The target was arsenate reductase from Psittacicella, possibly a single domain of it.

Target sequence: MTESITVYGIKTCTTVRLHIKVLKEQGFNVDFHDYLSQGVDKDKFTQALQDLGWDQVINLRARNFATLGAEAKEYFKQLAQTKNHEFDEKGFALVQEQPRIIKRPLVERNGHFQLN

Starting antibody Fv, with heavy chain (HC) and light chain (LC) each numbered sequentially: VH: DVQLQESGPSLVKPSQTLSLTCSVTGDSISSGFWSWIRKFPGNRLEYMGYVYIGDITFYNPSLKSRISITRDTSKNQYYLDLNSVTTEDTATYYCANADGEYWGQGTLVTVSA VL: DIVLTQSPATLSVTPGNSVSLSCRASQSIEDPLHWYQQKSHESPRLLIKYASHRESGIPSRFRGRGRGTRFRLSINSVETEDFGMYFCQQVRQLPFTFGGGTKLEIK

Every structure and outcome described here was a computational prediction rather than a laboratory measurement.

The first variant combined HC Ser30→Ile / LC Pro32→Glu. The serine, in CDR-H1, had grazed the target's Gln114, while the proline, in CDR-L1, had no lasting contact. Predicted binding was greatly improved, and both mutations entered the baseline. LC Glu32 formed a salt bridge with target Lys21, which also gained a hydrogen bond to the LC Arg92 backbone; HC Ile30 only brushed target Leu52 and Gln114. The charge pair offered a plausible explanation, although this variant could not separate the mutations.

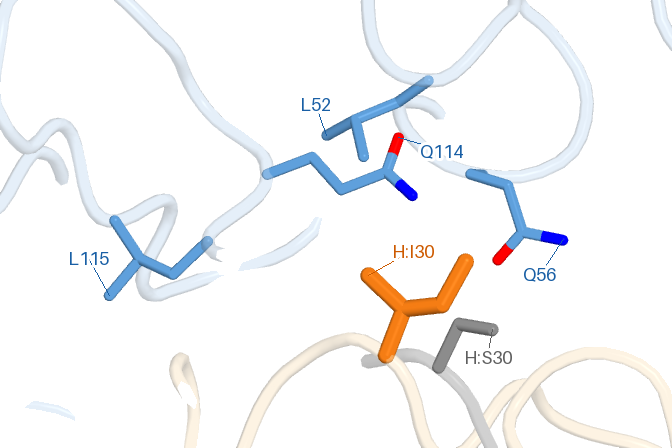
HC Ser30→Ile near target Leu52, Gln56, Gln114 and Leu115, with the old side chain gray, the new one orange and target residues blue. Here and below, any dashes link polar atoms that lie close in one sampled model; the text follows the consensus of the predictions, so the two can differ.

HC Gly32→Asp replaced a CDR-H1 glycine that lightly touched target His19. The variant came out behind in the prediction and was dropped. The aspartate packed against and hydrogen-bonded to target Thr15, but the binder shifted. HC Phe33 and Asp99 gained contacts around target Cys13 to Thr15, while HC Asp27 lost its salt bridge to Lys103 and HC Tyr50 lost Val22 and Gln26. Accommodating a side chain here apparently cost more than it returned.

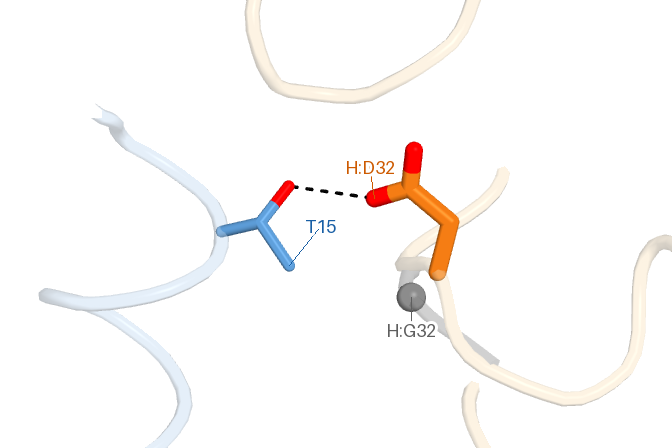
HC Gly32→Asp beside target Thr15, with the old binder superimposed on the new pose.

In CDR-H2, HC Phe58→Tyr added a hydroxyl to a ring that just reached target Gln26. The modelled interaction became much weaker, so phenylalanine stayed. The tyrosine likewise only skimmed Gln26. Elsewhere, HC Ile30 gained packing on target Leu115, but Leu18 lost its contacts with HC Phe33, LC Tyr50 and LC Val91. Loosening around Leu18 may have mattered, though how the hydroxyl would cause it was unclear.

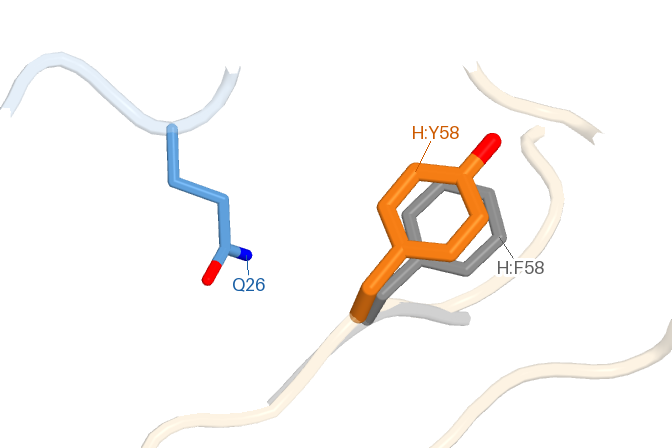
HC Phe58→Tyr beside target Gln26.

The next variant carried HC Gly54→Trp / LC Tyr50→Gln. The CDR-H2 glycine had scarcely met target Leu115; the CDR-L2 tyrosine had packed against Thr14 and Arg17 and hydrogen-bonded to the Leu18 backbone. Predicted binding was essentially unchanged, and neither mutation was kept. The tryptophan spread across target Ile5, Leu23, Phe28, Val107 and Arg109, and the glutamine packed against and hydrogen-bonded to Thr14. However, HC Tyr50 and Thr57 lost their hydrogen bonds to target Gln26, and HC Ile56 left Phe28. Gains and losses may have cancelled.

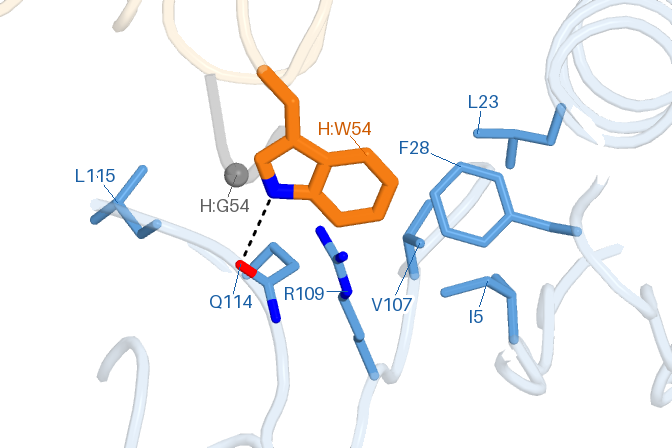
HC Gly54→Trp with target Ile5, Leu23, Phe28, Val107 and Arg109.

HC Phe58→Tyr / HC Tyr102→Glu altered two peripheral rings, the first close to target Gln26 and the second, in CDR-H3, grazing Arg61. This was a poorer predicted binder and was set aside. HC Tyr58 remained marginal, and the glutamate found no steady partner, despite its charge being complementary to arginine. Given its earlier result alone, HC Phe58→Tyr was the likelier cause.

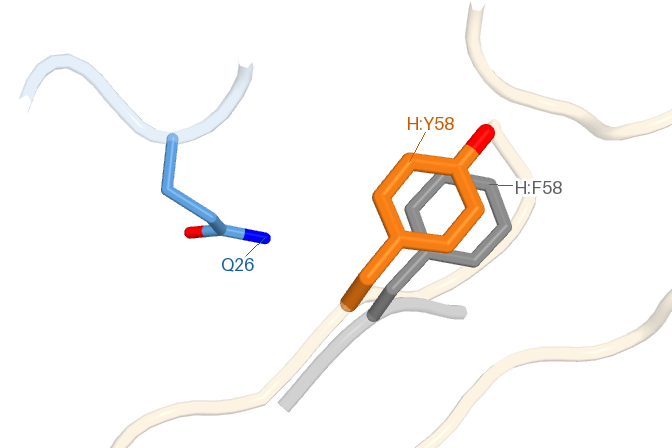
HC Phe58→Tyr next to target Gln26, in the double variant.

HC Ala98→Gln enlarged a CDR-H3 residue that made faint contact with target Leu18 and His19. Predicted binding was reduced, and alanine was retained. The glutamine packed against His19 and hydrogen-bonded to it, but LC Tyr50 and Val91 lost their hold on Leu18. The longer side chain probably disturbed the neighbouring fit against this target helix.

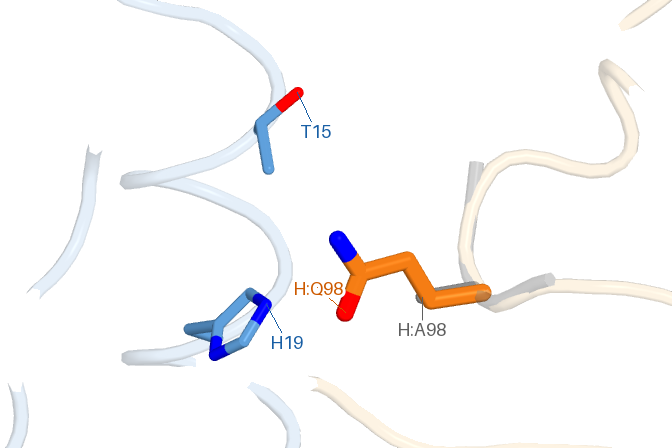
HC Ala98→Gln with target Thr15 and His19.

LC Tyr50→Phe removed the hydroxyl from the residue that lay against target Thr14 and Arg17 and bonded to the Leu18 backbone. The variant fell far behind in the prediction and was discarded. The ring kept its packing, but that hydrogen bond disappeared, as did the one between the HC Thr57 backbone and target Gln26. A polar group seemed useful here, consistent with the tolerance of glutamine, although the accompanying tryptophan could have masked a cost in that variant.

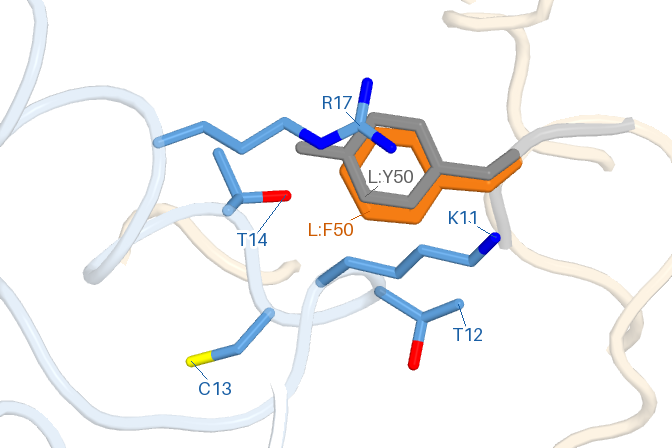
LC Tyr50→Phe near target Lys11, Thr12, Cys13, Thr14 and Arg17, with the old binder overlaid on the new pose.

HC Asp27→Gln neutralised a CDR-H1 residue that formed salt bridges with target Arg61 and Lys103. The result was a much poorer predicted binder, and the baseline stood. Glutamine made no persistent contact, suggesting that these basic loop residues needed a negative charge and that polarity alone was insufficient.

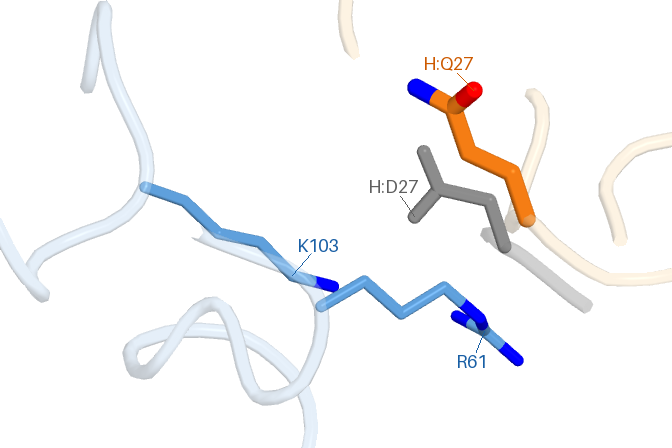
HC Asp27→Gln with target Arg61 and Lys103.

HC Tyr102→Val exchanged the ring at the edge of target Arg61 for a small branched side chain. The modelled interaction stayed about as strong, and the mutation was not adopted. Valine had no steady contact with the target, so the tyrosine's glancing touch had probably contributed little.

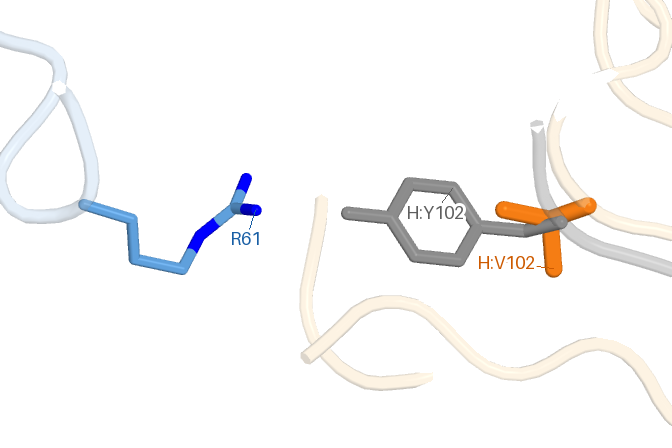
HC Tyr102→Val near target Arg61.

LC Lys49→Thr / LC Val91→Met changed a framework lysine that packed against and hydrogen-bonded to target Thr14, together with a CDR-L3 valine resting on Leu18. Predicted binding was sharply reduced, and both were rejected. The shorter threonine hardly reached Thr14, whereas methionine still met Leu18. HC Asp99 also lost its packing on target Thr15, and LC Tyr50 its bond to the Leu18 backbone. Either lost reach or added bulk could have been responsible.

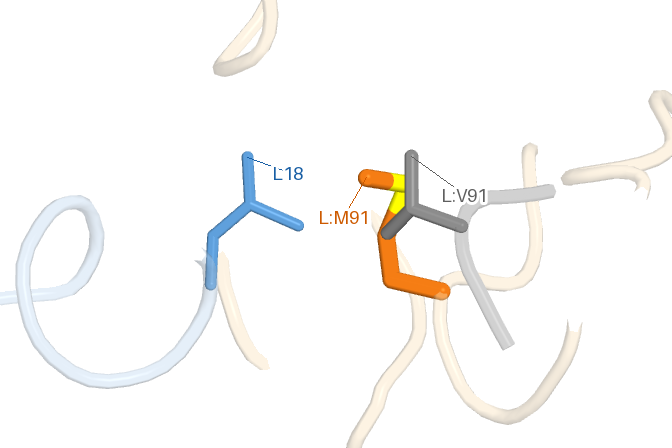
LC Val91→Met against target Leu18.

HC Ile56→Leu moved the branch point of a CDR-H2 side chain lying against target Gln26 and Phe28. The variant came out ahead in the prediction and became the baseline. Leucine touched the same residues, so the contacts did not explain the gain; its shape may simply have suited the surface better.

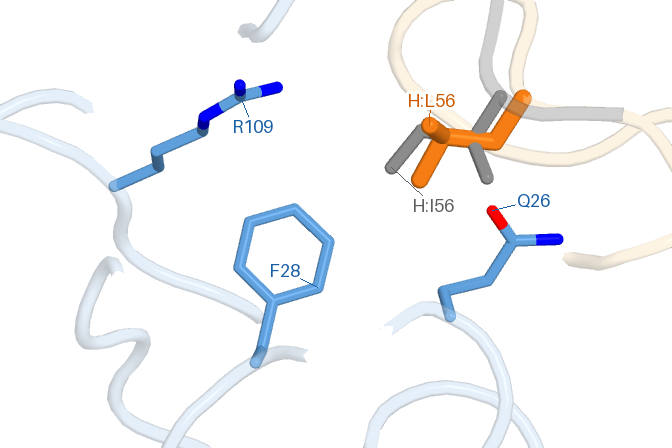
HC Ile56→Leu with target Gln26, Phe28 and Arg109.

HC Gly32→Asp was then applied to this baseline, where the glycine still grazed target His19. The modelled interaction got weaker, and glycine remained. As before, the aspartate hydrogen-bonded to target Thr15 and the pose moved. HC Phe33, Leu56 and Asp99 gained contacts, but HC Val2, Asp27 and Ser28 lost theirs with target Arg61, Lys103 and Gln56, respectively. The repetition suggested that aspartate here was incompatible with the favoured pose.

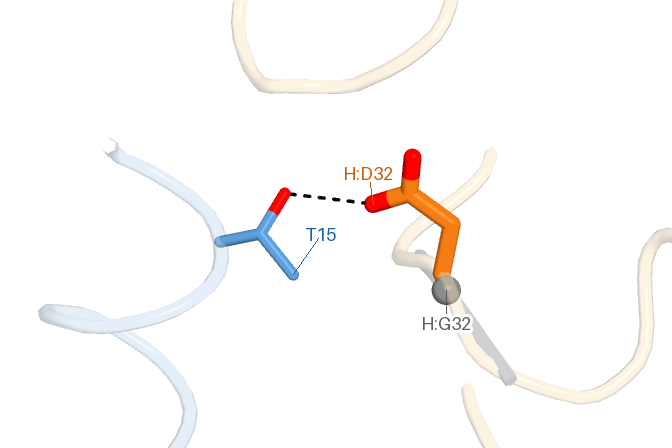
HC Gly32→Asp and target Thr15, with the old binder laid over the new pose.

HC Asp27→Leu put a hydrophobic side chain in place of the acid paired with target Arg61 and Lys103. It was a poorer predicted binder and was not carried forward. Leucine held no steady contact, and neighbouring HC Ser28 lost its hydrogen bond to target Gln56. As with glutamine, the missing charge was the likely cause.

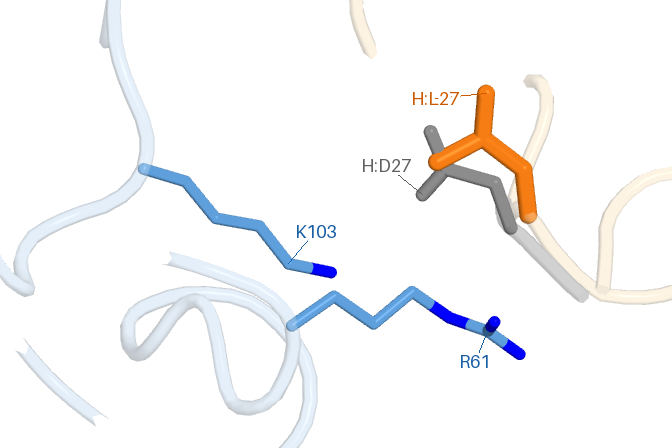
HC Asp27→Leu with target Arg61 and Lys103.

LC Glu32→Pro restored the starting residue at the position that had been salt-bridged to target Lys21. Predicted binding was greatly reduced, so glutamate was kept. Proline made no lasting contact, and packing was also lost between HC Tyr52 and target Val22, HC Leu56 and Gln26, and LC Phe96 and Leu18. This reversal isolated the glutamate as an important contributor, perhaps because its salt bridge steadied the wider interface.

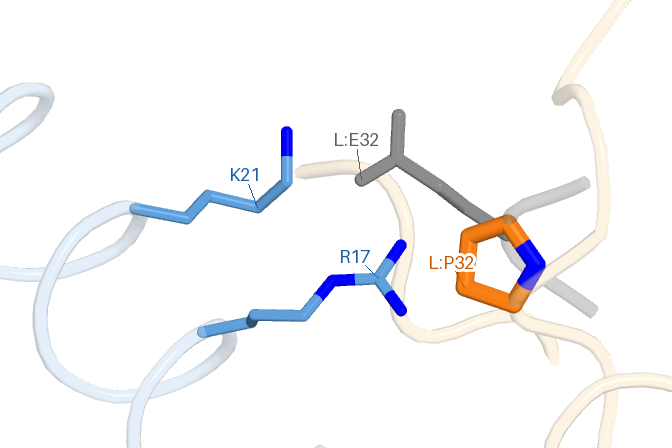
LC Glu32→Pro near target Arg17 and Lys21.

HC Phe33→Ile replaced a CDR-H1 ring that packed against target Leu18 and Val22. The modelled interaction got stronger, and isoleucine joined the baseline. It retained those contacts and added His19, although HC Val2 left target Arg61 and HC Asp99 lost a hydrogen bond to Thr15. A compact aliphatic side chain probably fitted this helical face more closely than a flat ring.

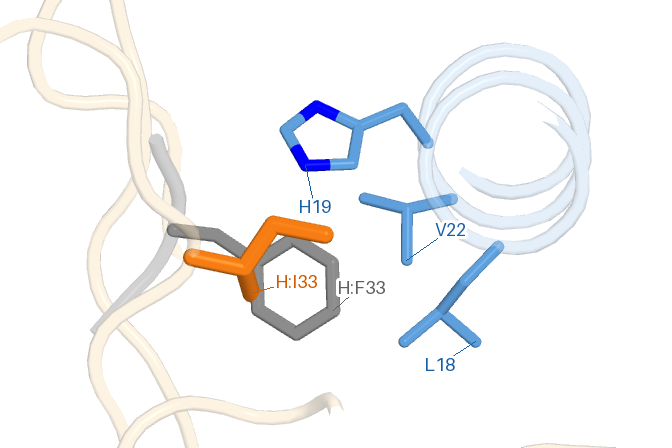
HC Phe33→Ile against target Leu18, His19 and Val22.

HC Ile53→Glu introduced a charge where CDR-H2 packed against target Val107, Gln114 and Leu115. The variant came out far behind in the prediction and was dropped. Glutamate still touched Val107 and Leu115 but lost Gln114 and formed no salt bridge. Placing an unpaired carboxylate against this largely nonpolar patch probably carried a desolvation penalty.

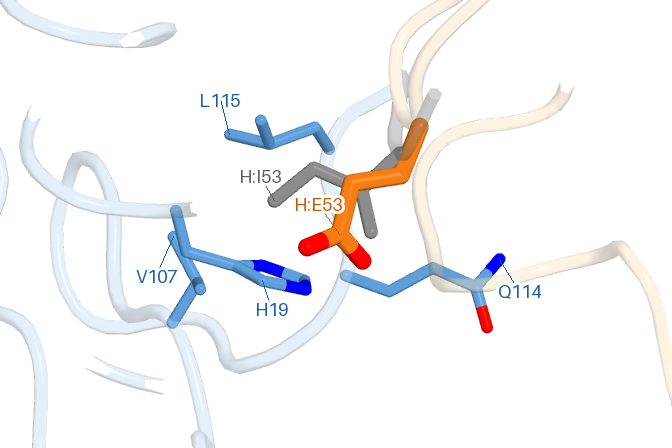
HC Ile53→Glu with target His19, Val107, Gln114 and Leu115.

The best design therefore carried HC Ser30→Ile / HC Phe33→Ile / HC Ile56→Leu / LC Pro32→Glu. It was a far better predicted binder than the starting antibody, and its interface was modelled with confidence.

Final sequence: VH: DVQLQESGPSLVKPSQTLSLTCSVTGDSIISGIWSWIRKFPGNRLEYMGYVYIGDLTFYNPSLKSRISITRDTSKNQYYLDLNSVTTEDTATYYCANADGEYWGQGTLVTVSA VL: DIVLTQSPATLSVTPGNSVSLSCRASQSIEDELHWYQQKSHESPRLLIKYASHRESGIPSRFRGRGRGTRFRLSINSVETEDFGMYFCQQVRQLPFTFGGGTKLEIK

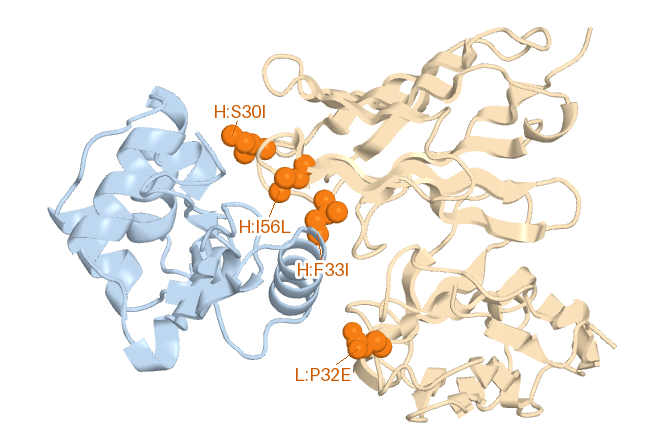
The final complex, with the target pale blue, the binder pale orange and side chains that differ from the start shown as orange spheres.

Overall, the predictions favoured a hydrophobic centre flanked by paired charges. Acids were preferred at HC position 27, facing target Lys103 and, in earlier models, Arg61, and at LC position 32, facing Lys21. Aliphatic side chains suited the centre: HC Ile33 on target Leu18, His19 and Val22, HC Ile53 on Val107 and Leu115, and HC Leu56 on Gln26 and Phe28. LC Tyr50, beside target Thr14 and Arg17, fared better with its hydroxyl, although its hydrogen bond was not evident in the final model. HC Tyr52 on target His19 and LC Phe96 on Leu18 also supported the interface but were never varied, and the contribution of HC Ile30 was never isolated.

The predictions argued against removing either acid, placing a charge at HC Ile53, adding a hydroxyl to HC Phe58, or changing LC Lys49 and Val91 together. They also favoured keeping HC Gly32 and Ala98 small, since larger polar residues there gained local hydrogen bonds at the expense of established contacts elsewhere.